Q: The target is a (2Fe-2S)-binding protein from bacteria: MFVAEKKLIHVTSTSDIPNTGFSFEVKNRKIALYMIKDKVYALDDRCTHMRIQMTKGFRNGDIIGCPVHGALFDIATGKVLQAPAYRDIPTFDVIVKNGEVYFDTDQIVDAPELKF
The starting antibody, as its heavy and light variable domains: VH: EVKLHQSGAELVNPGASVKISCKAPGYTIRLSNIEWVKQRPGHGLEWIGEILPIFDSINYNEKFKDKATFTADTSSNTAYMQLSSLTSDDSAVYYCAKSGFNYWGQGTTVTVSS VL: DIELTQSPSSMYASLGERVTITCKASQDIDINLNWFQQKPGKSPKTLIYHADKLQDGVPSRFSGSGSGQDYSLIISSLEFEDMGIYYCLQNFDYITTFGGGTKLELK

Predicted complex (target, then binder):
Amino acid sequence: MFVAEKKLIHVTSTSDIPNTGFSFEVKNRKIALYMIKDKVYALDDRCTHMRIQMTKGFRNGDIIGCPVHGALFDIATGKVLQAPAYRDIPTFDVIVKNGEVYFDTDQIVDAPELKF
Amino acid sequence: EVKLHQSGAELVNPGASVKISCKAPGYTIRLSNIEWVKQRPGHGLEWIGEILPIFDSINYNEKFKDKATFTADTSSNTAYMQLSSLTSDDSAVYYCAKSGFNYWGQGTTVTVSS
Amino acid sequence: DIELTQSPSSMYASLGERVTITCKASQDIDINLNWFQQKPGKSPKTLIYHADKLQDGVPSRFSGSGSGQDYSLIISSLEFEDMGIYYCLQNFDYITTFGGGTKLELK
Repeated sequence: MFVAEKKLIHVTSTSDIPNTGFSFEVKNRKIALYMIKDKVYALDDRCTHMRIQMTKGFRNGDIIGCPVHGALFDIATGKVLQAPAYRDIPTFDVIVKNGEVYFDTDQIVDAPELKF
Repeated sequence: EVKLHQSGAELVNPGASVKISCKAPGYTIRLSNIEWVKQRPGHGLEWIGEILPIFDSINYNEKFKDKATFTADTSSNTAYMQLSSLTSDDSAVYYCAKSGFNYWGQGTTVTVSS
Repeated sequence: DIELTQSPSSMYASLGERVTITCKASQDIDINLNWFQQKPGKSPKTLIYHADKLQDGVPSRFSGSGSGQDYSLIISSLEFEDMGIYYCLQNFDYITTFGGGTKLELK
């Protein structure tokens, strides 16, 4: 792997991503990785309802749930699916090469996570 | 319009248990968070807890964790709350509500005789 | 637990009057606040969810506002059927809590 800039970090192997998600931190922001089949998706690791880690919550198929109160989200899009959440979870891009996941830390500057 | 249908009023002896049902016609409870709420006569509303059957997730208000037990039967689309070791303080109307409290059951009056 | 303090605890108002009921949370709840109306012998009815969103079927004279710790329910022009007890609820924290209620009576 050639890293062209110092802002690209190695996160984990795709084989190390649990079904319930892999959490990592960049610039004091927690990011969750999920696998759907052979594709990796990255979301903010906080529920837009209760700012609780989604990786400590639940999963059924392509749907993840906040650990309390029943907020549901689509993994692939971050779209909110059920009250009491009413706002989508922010998503991020990842680079996957030879089964290894990389994250461009420049995505964590003025990320559009305002109020939930 | 969605309505939650609760079981009928209960008159019970101290120390007994009751099981209140909450049926959700028109929605599957498998994907729904079912909330339980207590209201004593002349008092406000008090959250007991919630169940989300898709994940087998149950969250109790600490005050009620030894009083209330939640279950759900997705085949009959019915949620249940059992109240145990009843005392006069348990005499109240009990409500179920759907996720986000957008829809409420009609209430179940429990009266604990002395 | 997050405490919700409603004000006033009771009030009288005339038909057509603008009514404001407030709910103050003991900490920032980030607009995770709902308003309910309860009439005697009836279950609560949802009016407002997520601080300012009107529940389907609720008259447009009802509105909600607020952020952080401070929230309000507003009835723009009071009608006969608006008499009852109004409750706020927060579900921001792990434990859901209700306000103490505001009884609204016709003057």
Where does this antibody sit?

A: It covers loops around target His49 to Ile52, Pro67 to His69, Gln82 to Pro84, and Tyr86 and Arg87, plus nearby strand residues such as Phe58 and Asn60. Numbers run straight along each chain as shown, not by an antibody scheme. The structures and the outcomes are all model predictions, and no experiment has checked them.

Q: What holds it there at the start?

A: In the model, mostly the heavy chain. Heavy Phe55 packs across Phe58, Arg59, Asn60, Gly65 and Leu72, while heavy Asn33 and Glu50 hydrogen-bond around His69. The light chain adds Tyr49 and His50 against Tyr86, and Tyr94 against Val68.

Q: Trial one is heavy Arg30Tyr + Leu31Ile, both in CDR-H1. Arg30 only grazes target Asn60, and Leu31 bonds to Gln82 through its backbone. What happens?

A: The modelled interaction stays about as strong, so the start remains the best design so far. Tyr30 gains a hydrogen bond to Asn60, and Ile31 keeps the backbone bond to Gln82. Heavy Asn33, however, loses its bond to the His69 backbone, which may offset the gain.

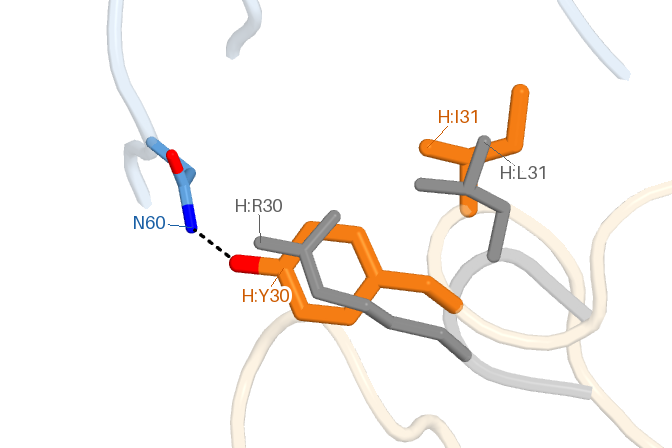
Heavy Arg30Tyr and Leu31Ile near target Asn60, with old side chains in gray, new ones in orange and the target in blue. Each close-up shows one of several predicted models, with close polar atoms joined by dashes; the text follows the consensus of the predictions, so the two can differ.

Q: Next, heavy Asn33Ile alone. This CDR-H1 side chain bonds to the backbone of target His69 and packs on His69 and Gly70.

A: It is a poorer predicted binder, and the start is kept. Isoleucine cannot make the side-chain hydrogen bond, and its branched bulk may fit badly here. The model finds no dependable placement for it, so its new contacts are unknown.

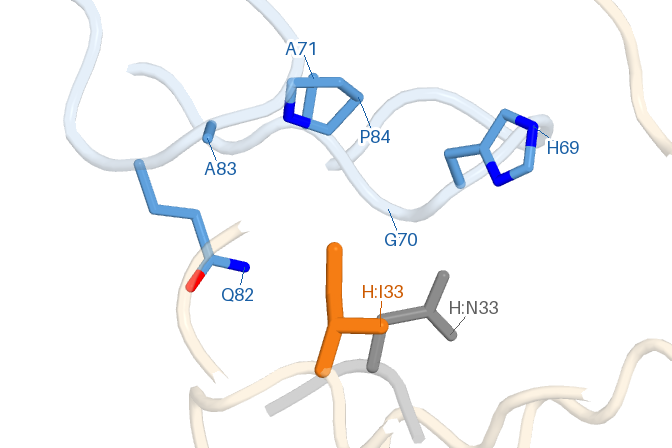
Heavy Asn33Ile beside target His69, Gly70, Ala71, Gln82, Ala83 and Pro84.

Q: What about heavy Phe55Trp + light Asn32Asp? Phe55, in CDR-H2, has the broad packing described above; light Asn32, in CDR-L1, is only lightly in contact with target His49.

A: This pair underperforms the start in silico and is dropped. Tryptophan is larger than phenylalanine and may be too big for the space, but the aspartate could also contribute. Without a reliable modelled pose, the two can't be separated.

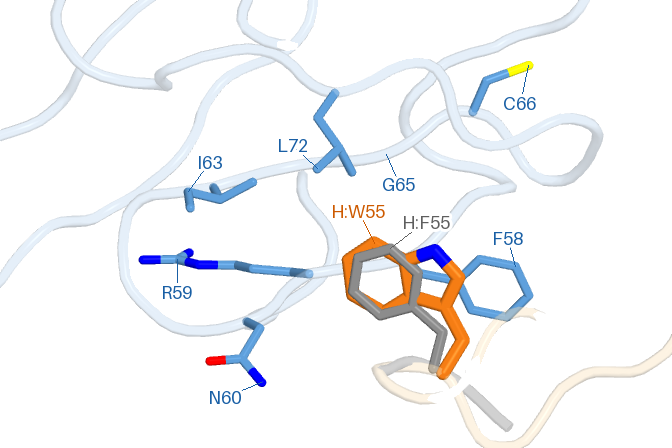
Heavy Phe55Trp near target Phe58, Arg59, Asn60, Ile63, Gly65, Cys66 and Leu72.

Q: Then heavy Ile54Glu + Phe55Tyr, neighbours in CDR-H2. Ile54 packs on target Asn60, beside Phe55 and its wide patch.

A: The pair is expected to reduce affinity, so the start stands. Glutamate puts a charge where a greasy side chain was packing, a plausible cost. Tyrosine's share is unknown, since the variant has no trustworthy pose.

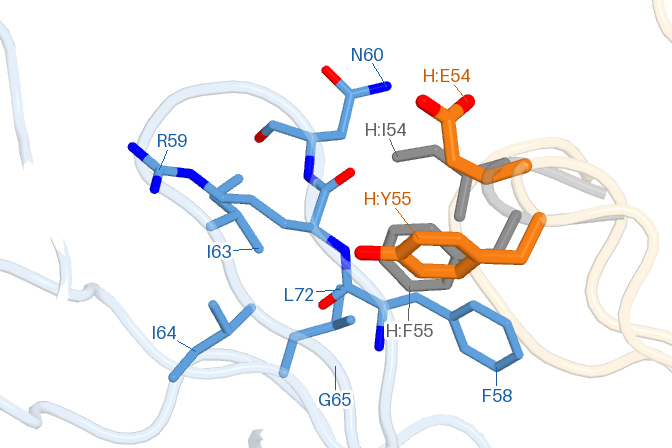
Heavy Ile54Glu and Phe55Tyr laid onto the earlier design's pose, near target Phe58, Arg59, Asn60, Ile63, Ile64, Gly65 and Leu72.

Q: And heavy Leu52Ala + Phe55His, also in CDR-H2? Leu52 makes slight contact with target Gly70.

A: The modelled interaction gets weaker, and neither mutation is carried forward. Both replacements offer less greasy surface, which may matter beside Phe58 and Leu72. The prediction is too unsettled to show which one costs more.

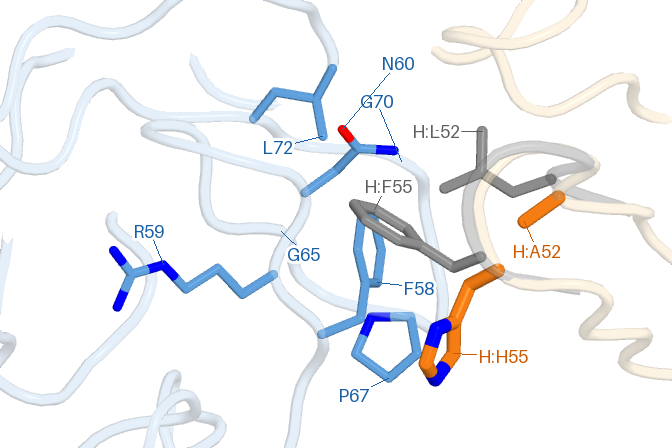
Heavy Leu52Ala and Phe55His near target Phe58, Arg59, Asn60, Gly65, Pro67, Gly70 and Leu72.

Q: Does heavy Ile54Pro + light Thr96Glu fare differently? Ile54 packs on target Asn60, while light Thr96, in CDR-L3, lies at the edge of His69.

A: It is a poorer predicted binder than the start, which remains in place. Proline restricts the backbone and could disturb the CDR-H2 loop; glutamate brings a new charge. Either might be responsible, and no clear pose settles it.

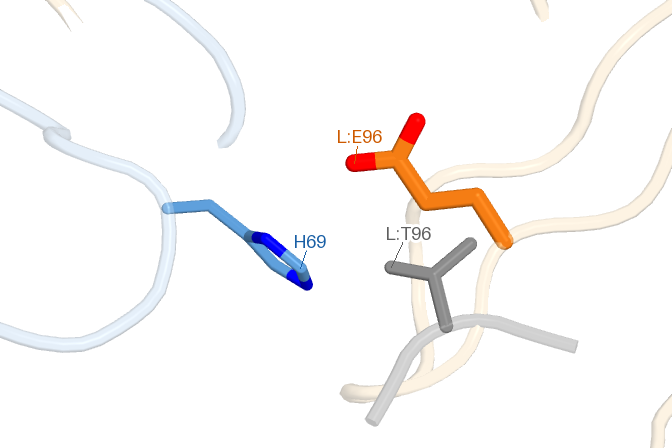
Light Thr96Glu beside target His69.

Q: Now heavy Phe55Thr + light Tyr49Asp. Light Tyr49 is a framework residue packed on target Tyr86.

A: The two designs are predicted to bind about equally, so the start is retained. Thr55 keeps only the packing on Phe58, and Asp49 has no lasting contact. The pose shifts: heavy Leu31 now packs on Phe58 and Asn60, which may make up for lost packing by heavy Trp47 and Glu50 on His69.

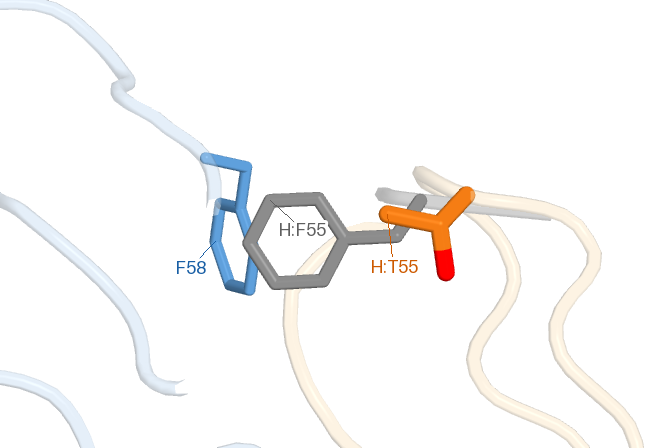
Heavy Phe55Thr near target Phe58, with the old binder laid onto the new pose.

Q: What of heavy Ser57Gly + light Tyr49His? Heavy Ser57, in CDR-H2, packs on target Phe58.

A: Predicted affinity barely moves, and the start is still the best design so far. Both changed residues lose their steady contacts. Heavy Ser32 gains a bond to Gln82 as Leu31 loses one, and Ile54's backbone bonds to Asn60, so these exchanges may balance.

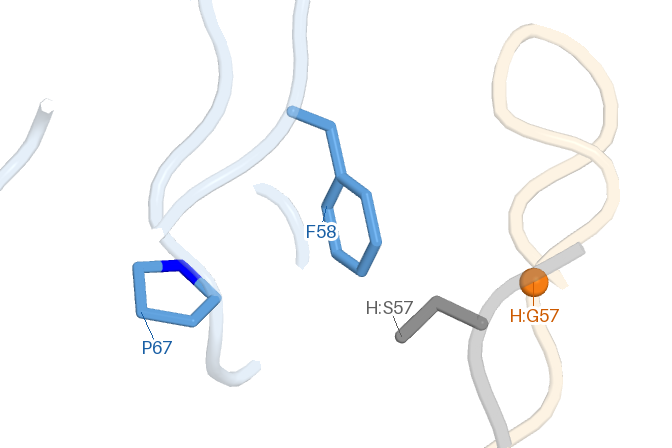
Heavy Ser57Gly near target Phe58 and Pro67.

Q: And heavy Ser57Tyr + light Tyr49Leu, at the same two positions?

A: Again there is no real change in silico, and the start is kept. Tyr57 still packs on Phe58, while Leu49 loses the hold on Tyr86. Light Asn32 gains a bond to His49 and light His50 one to the Pro84 backbone, yet these additions bring no predicted advantage.

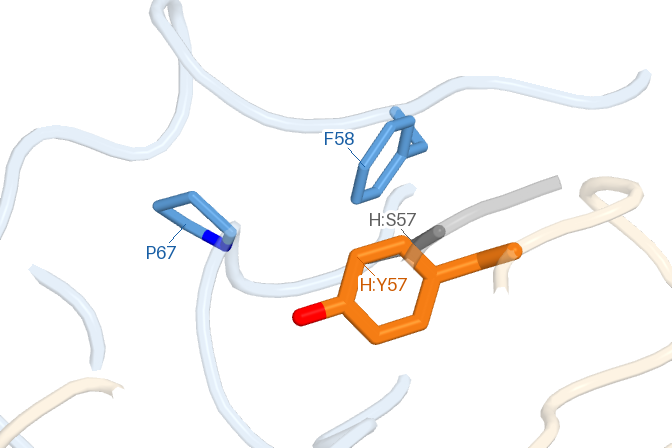
Heavy Ser57Tyr near target Phe58 and Pro67.

Q: How about light Asp30Val + Phe92Ile? Asp30, in CDR-L1, lightly touches target Arg87, Lys115 and Phe116; Phe92, in CDR-L3, lightly touches His49 and Met50.

A: The pair performs on a par with the start, so nothing is carried forward. Val30 keeps only a faint contact with Phe116, and Ile92 touches what Phe92 did. With contacts this slight at both positions, a small effect is unsurprising.

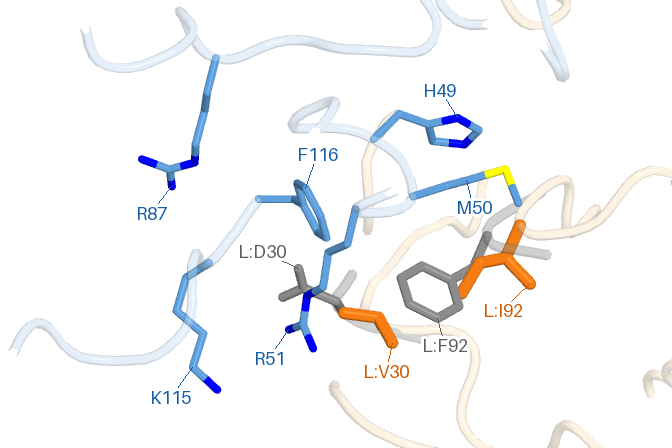
Light Asp30Val and Phe92Ile near target His49, Met50, Arg51, Arg87, Lys115 and Phe116.

Q: Next, heavy Phe55Pro + light Thr96Asp, returning to the CDR-H2 packing residue and the edge of target His69.

A: This one is expected to reduce affinity, and the start stays. Proline lacks phenylalanine's aromatic ring and stiffens the loop, a possible cause. Aspartate's added charge is another, and the model gives no firm contacts to decide between them.

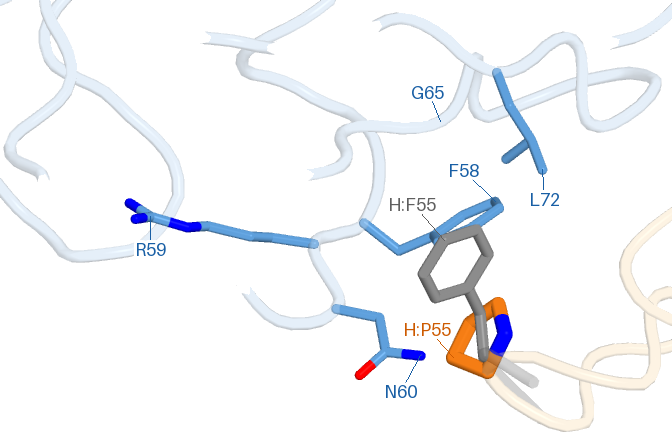
Heavy Phe55Pro near target Phe58, Arg59, Asn60, Gly65 and Leu72.

Q: What does heavy Phe55Asn + light Phe92His do?

A: It outperforms the start in silico, and both mutations are carried forward. Asn55 trades the broad packing for a side-chain hydrogen bond to the Pro67 backbone; His92 still only brushes His49 and Met50. The pose shifts, placing heavy Leu31 on Phe58 and Asn60 and Ile54 on Phe58, while Trp47 and Glu50 lose contacts with His69. Asparagine's polarity may suit the exposed backbone, though the pair was not split.

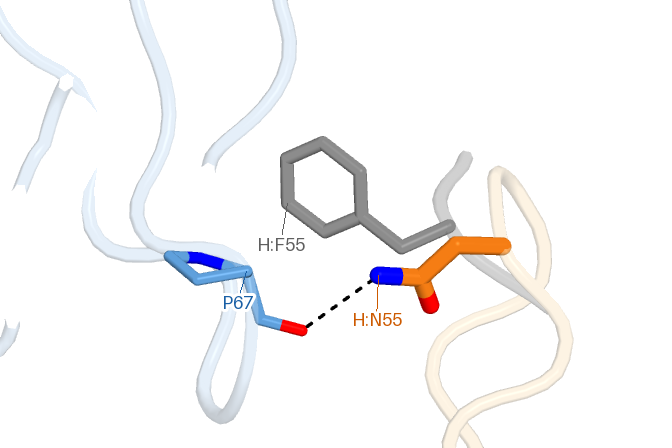
Heavy Phe55Asn near target Pro67, with the old binder laid onto the new pose.

Q: On that background, heavy Leu31Gln + Glu50Lys. Leu31 now packs on target Phe58, Asn60 and Leu72 and keeps its backbone bond to Gln82; Glu50, in CDR-H2, is just within reach of His69.

A: The modelled interaction gets much weaker, so the Asn55 and His92 design remains the best so far. Glutamine is a polar replacement in a greasy contact, and lysine reverses the charge near His69. Either could hurt, and no dependable pose distinguishes them.

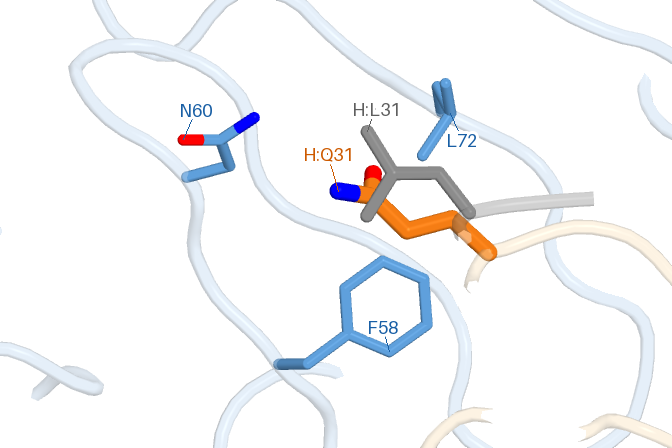
Heavy Leu31Gln near target Phe58, Asn60 and Leu72.

Q: A milder pair, heavy Leu31Met + Ile54Leu? Ile54 packs on target Phe58 in this design.

A: It is still a poorer predicted binder, and the best design so far is unchanged. Met31 packs on Asn60, Ile63 and Leu72 but leaves Phe58; Leu54 stays on Phe58. Heavy Asn55 loses its bond to Pro67 and heavy Lys98 its bond to Gln82, which may outweigh a regained bond from Glu50 to His69.

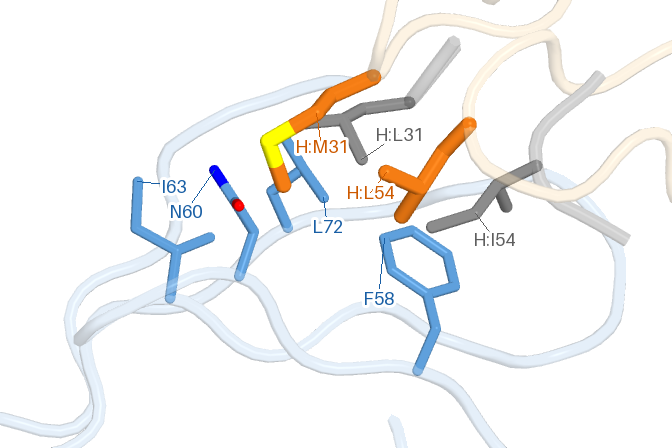
Heavy Leu31Met and Ile54Leu near target Phe58, Asn60, Ile63 and Leu72.

Q: Then heavy Ser57Asp + light Tyr49Lys. Ser57 now lies lightly against target Pro67 and Val68, and Tyr49 packs on Tyr86.

A: The pair underperforms by a wide margin in silico and is discarded. Asp57 would set a charge beside Pro67 and Val68, which may be unfavourable. Lys49 may be just as much to blame, and the pose is too uncertain to tell.

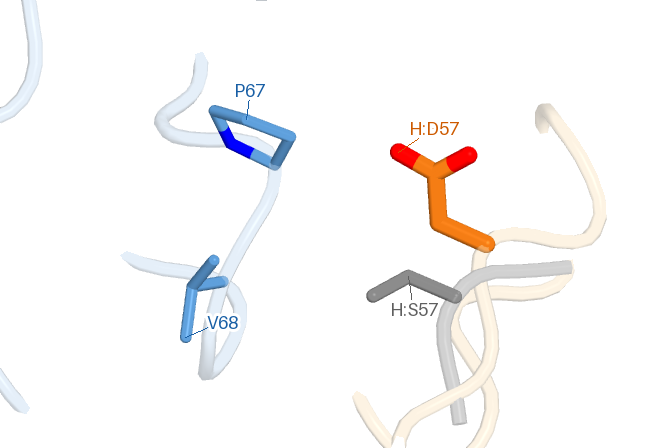
Heavy Ser57Asp near target Pro67 and Val68.

Q: What about heavy Asn33Ala alone? Asn33 still bonds to the backbone of target His69 and packs on that residue.

A: It is a far better predicted binder, and Ala33 joins Asn55 and His92. The side-chain bond gives way to a backbone-to-backbone bond with His69, and the packing remains. Glu50 regains its bond and packing on His69, and Leu52 packs on Val68, against the loss of Leu31's packing on Asn60 and a bond from heavy Ser99 to the Ala83 backbone. Alanine's small size may allow the closer fit.

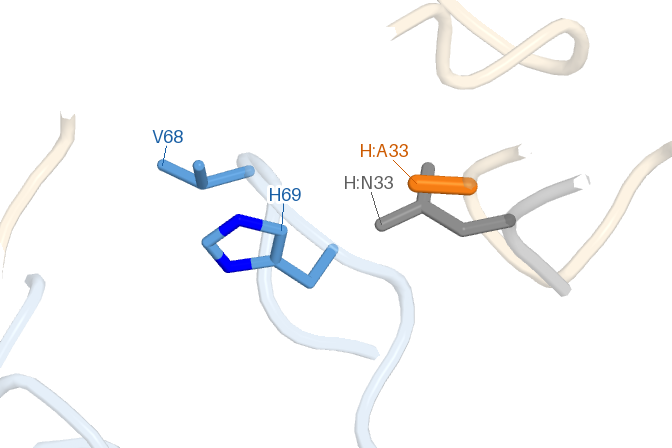
Heavy Asn33Ala near target Val68 and His69.

Q: Now heavy Leu31Tyr + light His92Ala. Leu31 packs on target Phe58 and bonds to Gln82 through its backbone; His92 has only faint contact with His49 and Met50.

A: The pair is expected to enhance affinity, and both mutations are kept. Tyr31 packs on Phe58 and Asn60 and retains the backbone bond, while Ala92 barely meets Met50. Tyrosine's larger aromatic surface is a likely contributor, but the trial doesn't isolate it.

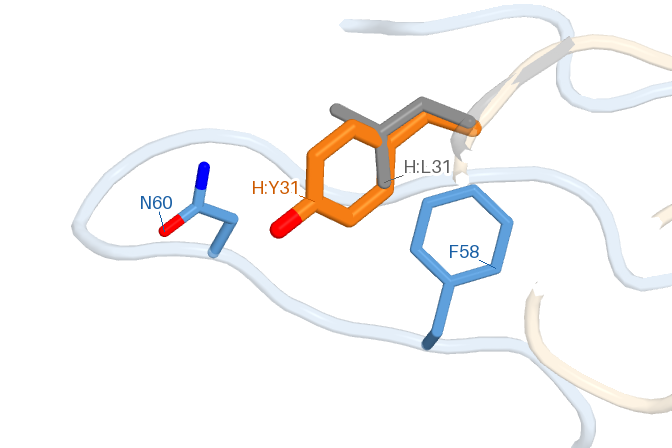
Heavy Leu31Tyr near target Phe58 and Asn60.

Q: And heavy Ser57Phe + light Asp93Gly? Ser57 sits lightly on target Pro67 and Val68, and Asp93, in CDR-L3, lightly on Met50.

A: The modelled interaction gets far weaker, so the previous design stands. Phe57 does pack on Val68, and Gly93 lightly touches Met50 and His69, but heavy Glu50 loses its packing on His69. That loss alone hardly explains so large a drop, and the pair can't be divided.

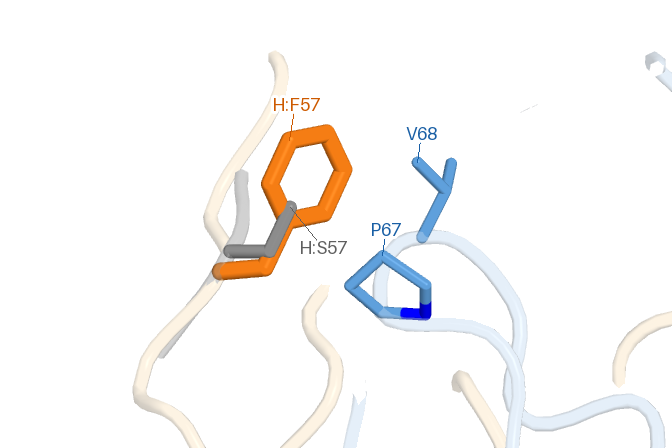
Heavy Ser57Phe near target Pro67 and Val68.

Q: Which design comes out on top?

A: The one with heavy Leu31Tyr + Asn33Ala + Phe55Asn and light Phe92Ala, predicted to be far better than the start. Its modelled light chain also holds Arg87 through a salt bridge from Asp30. The full sequence: VH: EVKLHQSGAELVNPGASVKISCKAPGYTIRYSAIEWVKQRPGHGLEWIGEILPINDSINYNEKFKDKATFTADTSSNTAYMQLSSLTSDDSAVYYCAKSGFNYWGQGTTVTVSS VL: DIELTQSPSSMYASLGERVTITCKASQDIDINLNWFQQKPGKSPKTLIYHADKLQDGVPSRFSGSGSGQDYSLIISSLEFEDMGIYYCLQNADYITTFGGGTKLELK

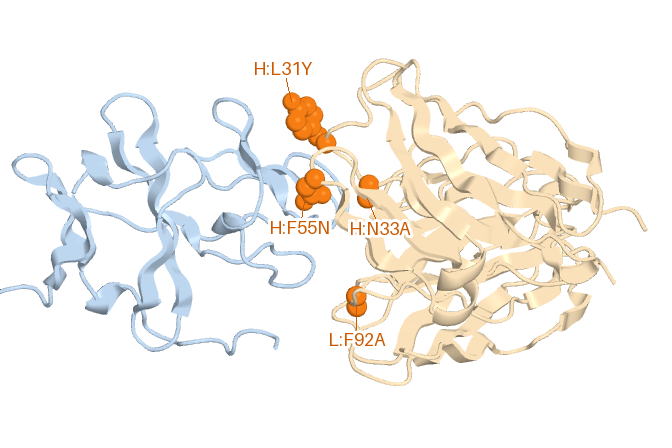
The whole final complex, target in pale blue and binder in pale orange, with side chains that differ from the start as orange spheres.

Q: So what does this target want from a binder?

A: The predictions favor a heavy chain that fits closely around target His69. At heavy 33 they favor small alanine over asparagine and disfavor bulky isoleucine, the clearest lesson because both mutations were tried alone. Glu50 is worth keeping beside His69; lysine there came with a large predicted loss, though alongside Leu31Gln.

At heavy 31, an aromatic tyrosine against Phe58 and Asn60 looks best, while glutamine and methionine appeared in weaker pairs. At heavy 55, asparagine reaching the Pro67 backbone is favored and threonine is tolerated; tryptophan, tyrosine, histidine and proline all came in losing pairs. Heavy 54 seems to want a greasy side chain on Phe58, with glutamate and proline best avoided. Heavy 57 accepts glycine or tyrosine in the starting design, but aspartate and phenylalanine accompanied large losses later.

On the light chain, Tyr49 packs on Tyr86 yet seems replaceable, lysine being the doubtful case. Position 92 touches little and tolerates change, and acidic residues at 96 appeared only in losing pairs. Apart from position 33, these lessons rest on paired mutations and are best held loosely.